Researcher: This site mixes greasy helical side chains with exposed strand backbone and charged arginines. How can one small protein complement them all? The target is an AraC-type arabinose-binding/dimerisation domain-containing protein from Rhodobacterales.

Target sequence: MFDAQGSENVSHPLRVVPLSQLARAGGLGLGAERSYIAPVLFWIAHGQGRLSVGGQLRGYTGHNAIFLPGNLSHGIEISPRCQGTAIFFAEKSMLPFPPNELHLRMQGVQMQSEMNALIEDLRQESQGTSPDRDLVLYHRAALMLLWLNRQAGRPHVPNVQVSDMLRAIAQPKR

Starting 63-residue minibinder: MSRERFRAAILRYIEDGETVYLALLMDENGNVFEFEFDEDDFEDIFDDFDVELVAQFDLDDLR

Here is the predicted structure of the unmutated complex.
């Protein structure tokens, strides 16, 4: 009797969604900031926009990879002209997620090509019908997340160095 | 429908031998956000955001 539970039913570990589809669906945006239970990865192949994370506003550009862990409040502005992919991970997946938010800009053609290939492999597998599709998705996603975490740590200009920039944009018009 | 207008300042610096820009944009309500981009993205960003560029800096100017 114990073997009748159907334990072979593999959970779908992720969904792969084009950014253009998200833009058309509505419900995204800066004013709709919310916490999501499940983690999400945005890959911006082309385009630009704004995101709000924990109430803090940031811009994104082409070849940005943005990982938001679950239960992190965020909103993202996606125009219909943006090209790229969102990956929504299953809440209960045992994937090796980065412990914190990542916002990476992939510099150079080689890094960009590697990221594009990782995303395309997930997209193609997600649209297939192989019996082992969910297991392949799981392992490809795990390797991609580990690879992303290895890329983390690119330096940014410290906030104190931007005080003159902040002063300039805040001045009244001449 | 009118486009949202921004005021911007940019900072140019070198990262791993490549020129990178950091832009700070302020919207009409005073909210500020930042972009980091390279030369290839420059025109697209300023085309998509209706931007008044009010200042340019190099990293050495802000040390």
């Amino acid at each position: 009797m114990f073997d009748a539970q159907g334990s072979e039913n593999v959970s779908h570990p992720l969904r792969v969604v084009p950014l253009s589809q998200l833009a058309r669906a509505g419900g995204l945006g800066l004013g709709a900031e919310r916490s999501y239970i499940a983690p999400v990865l945005f890959w911006i192949a082309h385009g630009q926009g704004r995101l709000s994370v924990g109430g803090q506003l940031r811009g994104y550009t082409g070849h940005n990879a943005i990982f938001l862990p679950g239960n992190l409040s965020h909103g993202i502005e996606i125009s219909p002209r943006c090209q790229g992919t969102a990956i929504f991970f299953a809440e209960k997946s045992m994937l090796p997620f980065p412990p914190n938010e990542l916002h990476l800009r992939m510099q150079g053609v080689q890094m960009q090509s590697e990221m594009n290939a990782l995303i395309e492999d997930l997209r193609q597998e997600s649209q297939g019908t192989s019996p082992d599709r969910d297991l392949v998705l799981y392992h490809r996603a795990a390797l991609m997340l580990l690879w992303l975490n290895r890329q983390a740590g690119r330096p940014h200009v410290p906030n104190v160095q931007v005080s003159d920039m902040l002063r300039a944009i805040a001045q009244p018009k001449r | 429908m009118s486009r949202e207008r921004f005021r911007a300042a940019i900072l140019r610096y070198i990262e791993d031998g490549e020129t990178v820009y950091l832009a700070l944009l302020m919207d009409e309500n005073g909210n500020v956000f930042e972009f980091e981009f390279d030369e290839d993205d420059f025109e697209d960003i300023f085309d998509d955001f209706d931007v008044e560029l009010v200042a340019q800096f190099d990293l050495d100017d802000l040390r």

Modeller: Every structure and binding outcome here is computed, not measured. The binder's sheet starts against the target helix around M165 and I169, while its third strand pairs with target G59 and T61. Each candidate is built on the current lead and replaces it only if predicted to bind better.

Researcher: How does F6Q/V20Y/D48E change affinity?

Modeller: It probably lowers it, and no reliable binding pose emerges. Binder F6 and V20 only graze the target, whereas helix residue D48 hydrogen-bonds to target Q48 and forms a salt bridge with R81. Longer glutamate might misplace that charge, but the mutations aren't separated.

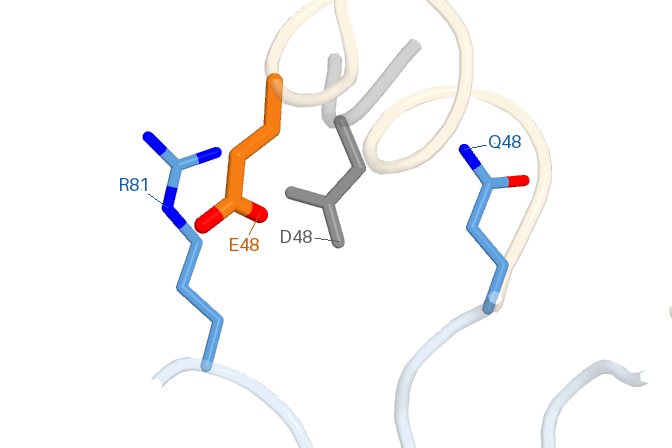
D48E near target Q48 and R81, with the old side chain gray, the new one orange and target residues blue. Throughout, dashed lines are the polar contacts of just the one model drawn; a bond that most other predictions lack is treated as absent in the text.

Researcher: Is R7E/F57M a stronger or weaker binder than the current lead?

Modeller: Neither; it's predicted to be about on par. On the binder's first strand, R7 donates hydrogen bonds to the backbone of target I169 and Q171, which glutamate cannot. Position 57 leaves target D164 and M165 for I169. The binder settles differently, and new contacts with V162 and A170 may compensate.

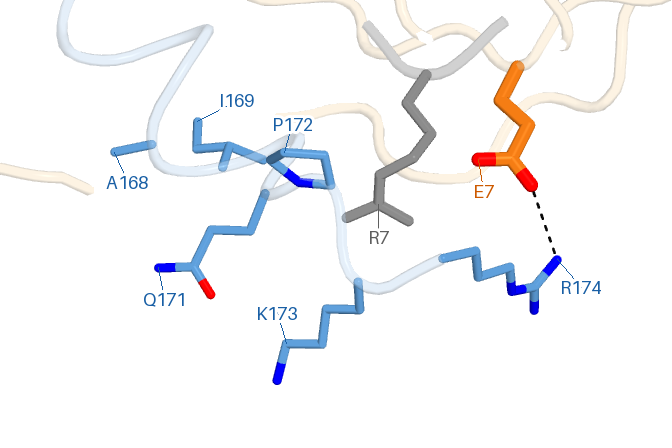
R7E near target I169, Q171 and K173.

Researcher: Where does E34D/L59W fall: stronger, weaker or no change?

Modeller: No predicted change. Binder position 34 pairs with target G59 through its backbone, which aspartate preserves. Tryptophan in the binder's loop reaches target P158, V160 and Q161, where leucine only brushed Q161, yet the added contact brings no evident gain.

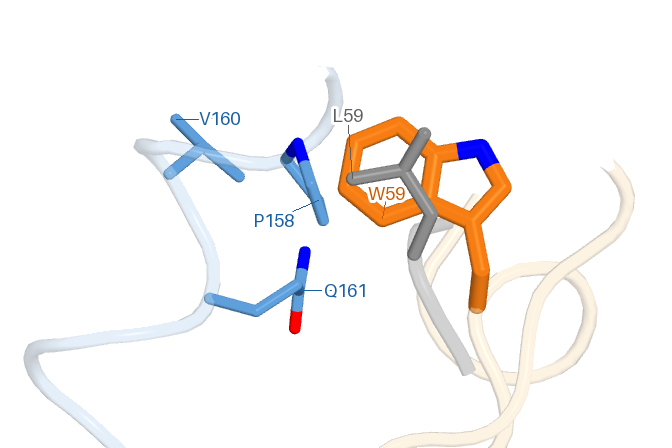
L59W beside target P158, V160 and Q161.

Researcher: Does L11F/V32A gain or lose affinity?

Modeller: Neither, by prediction. Both positions lie on binder strands. F11 keeps target M165 but loses V157, and little A32 gives up valine's close fit against L166 and I169. The interface seems to tolerate these losses.

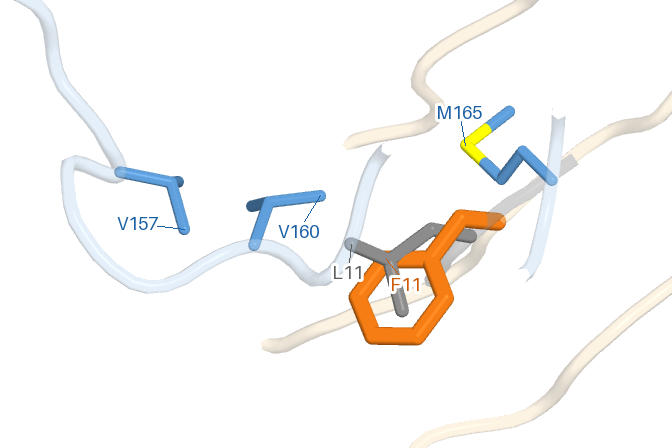
L11F near target V157, V160 and M165.

Researcher: With L11R/L25Q/M26H, does the binder hold on any differently?

Modeller: Yes, its modelled hold weakens, with no dependable placement. Binder L11 covers target V157 and M165, M26 covers I169 and A170, and L25 skims I169. Making all three strand residues polar plausibly spoils the greasy face.

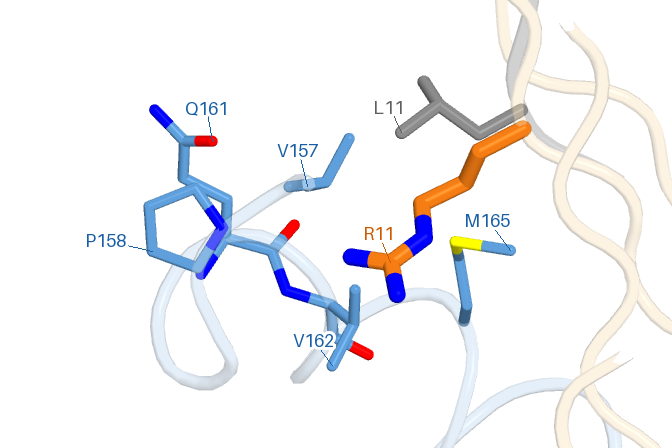
L11R overlaid on the current lead's pose, near target V157, V162 and M165.

Researcher: Should I prioritize L22E/E52R?

Modeller: No particular reason; predicted binding is about unchanged. On the binder's second strand, position 22 trades hydrophobic target V157 for polar N159. R52, on the fourth, brings like charge near target K173, with no apparent net penalty.

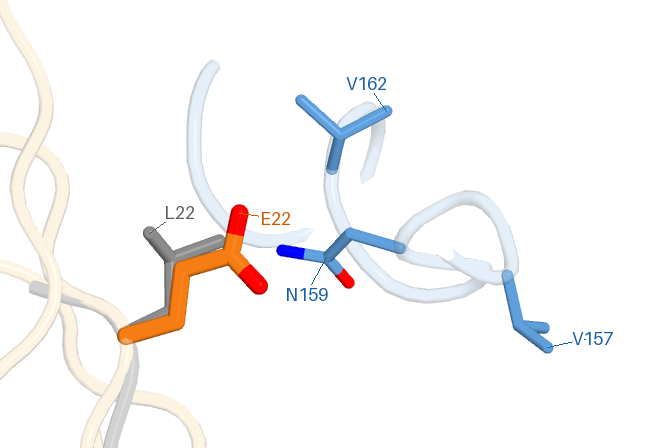
L22E near target V157, N159 and V162.

Researcher: What does D41E/V54M do to affinity?

Modeller: It probably raises it greatly, so this becomes the current lead. In the binder's helix, D41 hardly reaches target T61 and G62, while longer glutamate hydrogen-bonds to the G62 backbone. In a binder loop, M54 rests against target I169, where valine touched both A168 and I169. Extra reach may help, though neither mutation is isolated.

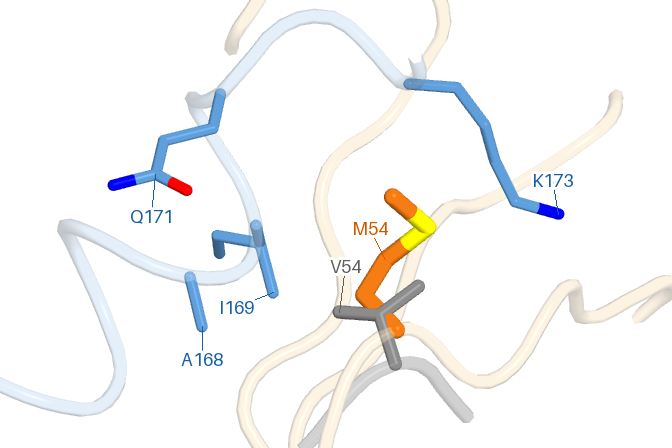
V54M beside target A168 and I169.

Researcher: Is R7Y/E15P/E34L stronger or weaker?

Modeller: Much weaker, in the prediction. Binder Y7 loses arginine's hydrogen bond to the target Q171 backbone. P15 loses glutamate's bond to target Q107, and proline generally suits strands poorly. L34 keeps the backbone pairing with G59.

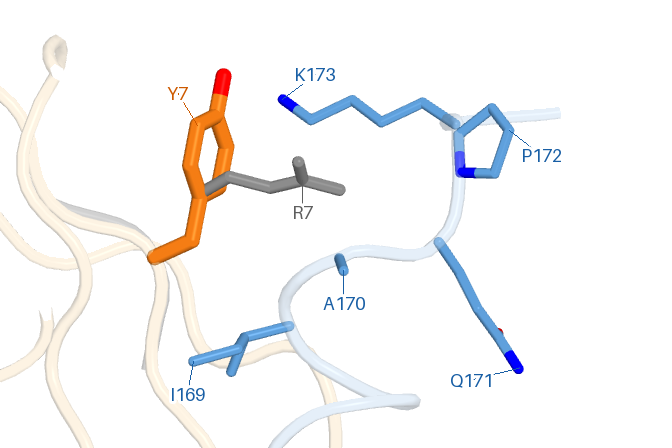
R7Y near target I169, A170 and Q171.

Researcher: How would you classify D38S/F42R/F57Y?

Modeller: As a predicted stronger binder, and all three mutations carry forward. On the binder's fifth strand, Y57 keeps the ring against target D164 and M165 and adds a hydrogen bond to the D164 backbone, presumably through its hydroxyl. Positions 38 and 42 make little or no contact, before or after. Binder E15 also gains a salt bridge with target R105, so tyrosine can't take sole credit.

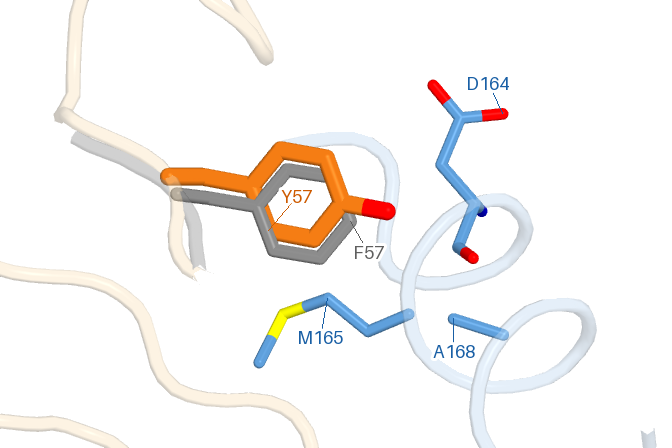
F57Y beside target D164, M165 and A168.

Researcher: Is affinity gained or lost with R7N/A9V?

Modeller: The predicted loss is large. Short asparagine loses binder R7's bonds to the target I169 and Q171 backbone. V9, on the same strand, moves from target M165 to A170 as the binder repositions, and binder L11 and L24 also leave M165. R7 was expendable in an earlier combination, so valine's bulk may matter too.

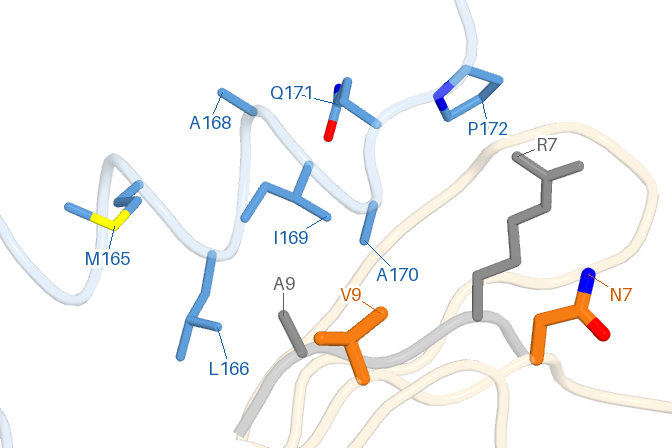
R7N/A9V near target M165, I169, A170 and Q171.

Researcher: Does E34L/I45E alter the binder's hold?

Modeller: Yes, it's expected to hold far less well. L34 still pairs with target G59, but helix position 45 turns charged and moves from target Q48 to T61. Binder E41 and D48 lose their hydrogen bonds to G62 and Q48. Both candidates with E34L fare badly, though its contacts don't explain why.

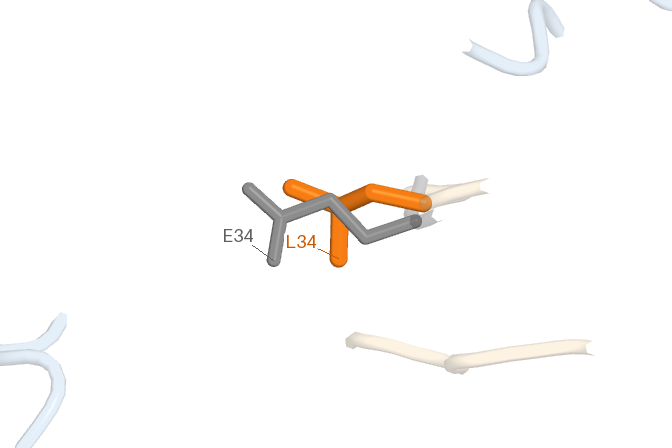
E34L, with no target residue close enough to be drawn.

Researcher: Is N31A/F33Y/F49L worth prioritizing?

Modeller: No, predicted binding falls. In the binder's helix, F49 lies across target Q48, G49 and R50, and smaller leucine loses that contact. On the third strand, Y33 trades target G59 for L30, while position 31 still only grazes L57. Binder F35 and F37 also leave T61, suggesting this edge loosens.

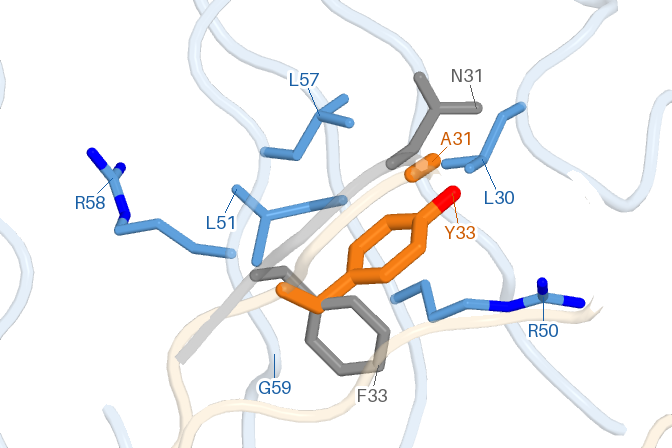
F33Y and N31A near target L30, R50, L57 and G59.

Researcher: How does affinity respond to L24F/D48K/F49M?

Modeller: It probably drops sharply, and no trustworthy pose remains. Phenylalanine may crowd target M165 and L166, where binder L24 fits. Lysine puts positive charge where D48 paired with target R81, and methionine removes the ring lying over Q48 to R50. Any of these could contribute.

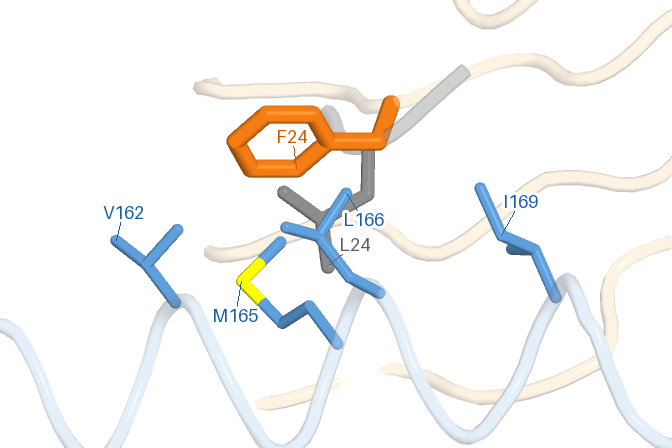
L24F near target V162, M165, L166 and I169.

Researcher: Does L11A/D60E come out stronger or weaker?

Modeller: Stronger, by prediction, making it the current lead. Binder A11 still touches target M165, and loop position 60 stays off the target. Binder L24 gains V162 and L59 gains V160, so perhaps the smaller side chain lets its neighbours settle closer.

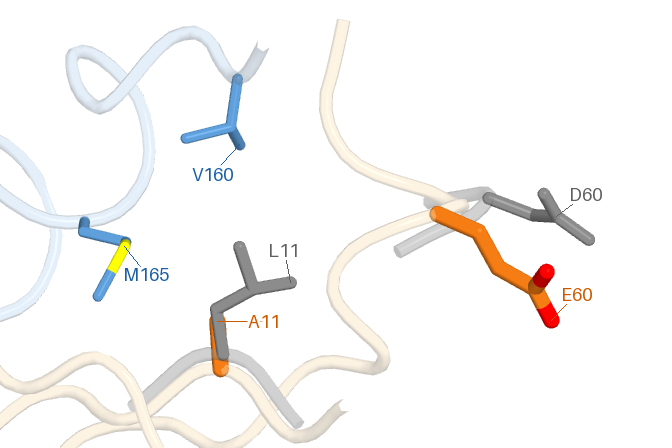
L11A/D60E near target V160 and M165.

Researcher: Which bin does M26R/D27E/A55I belong in?

Modeller: Predicted weaker binder. These strand positions look well engaged: R26 keeps target I169 and A170, E27 gains a salt bridge with R50, and I55 meets A168. However, binder E15 loses its bridge to R105, and L24 leaves V162. Arginine's charge may also suit that greasy patch poorly.

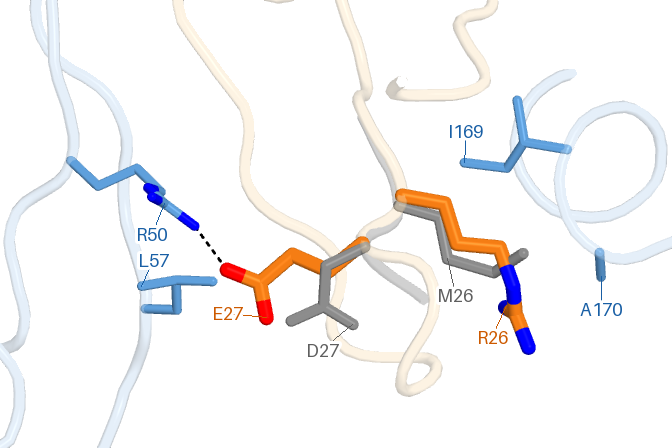
M26R/D27E near target R50, L57, I169 and A170.

Researcher: Does F33W/R42L/Q56Y gain affinity or lose it?

Modeller: It's expected to lose it. Binder W33 keeps target R50 and L57 and reaches L30, but leaves R58 and G59. Positions 42 and 56 remain out of contact. As with tyrosine, a larger ring may fit less well here.

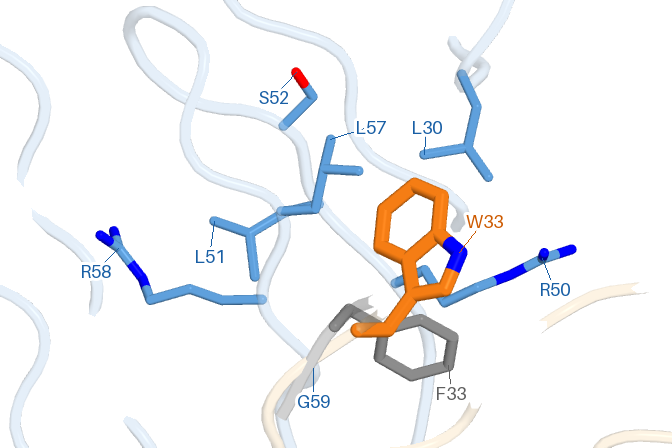
F33W near target L30, R50, L57, R58 and G59.

Researcher: Would F35M/R63W change the grip?

Modeller: Yes, the modelled grip weakens. On the binder's pairing strand, M35 keeps target G59 and T61 but loses Y60, perhaps for want of a flat ring. Terminal W63 loses arginine's faint contact with Q161, and neighbouring L62 leaves target M165.

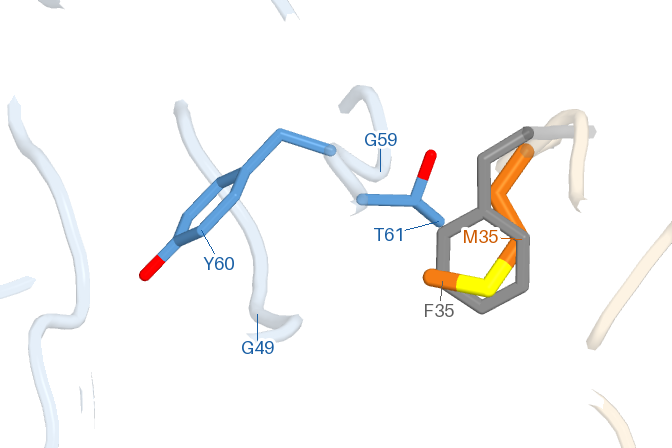
F35M beside target G59, Y60 and T61.

Researcher: Should A9V/R63Q be a priority?

Modeller: No, computed binding falls. Binder V9 touches target A168 and I169 as well as M165, but L24 loses V162 and V32 loses I169. Q63 only skims the target's loop. Both candidates with A9V do worse, hinting that a branched side chain props the surfaces apart.

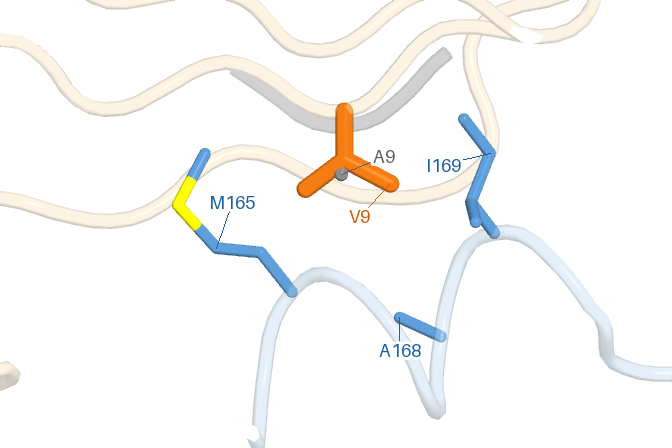
A9V beside target M165, A168 and I169.

Researcher: Which design is best overall?

Modeller: The one carrying L11A/D38S/D41E/F42R/V54M/F57Y/D60E. It's predicted to bind far better than the start, with a confidently modelled interface.

Final sequence: MSRERFRAAIARYIEDGETVYLALLMDENGNVFEFEFSEDEREDIFDDFDVELMAQYDLEDLR

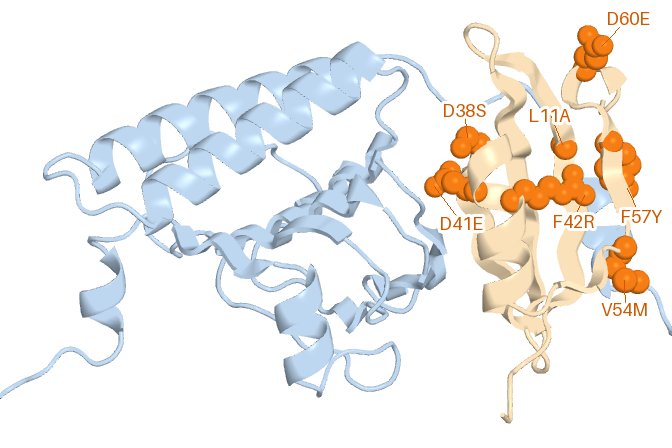
The final complex, with the target pale blue, the binder pale orange and side chains that differ from the start as orange spheres.

Researcher: What does this target want from a binder?

Modeller: The predictions favor a closely fitted hydrophobic face against the target helix from V162 to A170: small alanines at binder positions 9 and 11, with L24, M26 and M54 alongside. Y57 adds a ring and a hydrogen bond at target D164, while R7 reaches the backbone of I169 and Q171.

Along the target's strands, they favor backbone pairing through binder E34 and E36, phenylalanines at 33, 35 and 49, and hydrophobic I45. Acidic binder residues secure the edges: E15 at target R105 and Q107, E41 at G62, and D48 at Q48 and R81.

They disfavor extra bulk at binder positions 9, 24 and 33, leucine at 34, positive charge at 48, and making the greasy face broadly polar. These preferences are inferences, since every candidate combines mutations, and added contacts alone don't reliably improve predicted binding.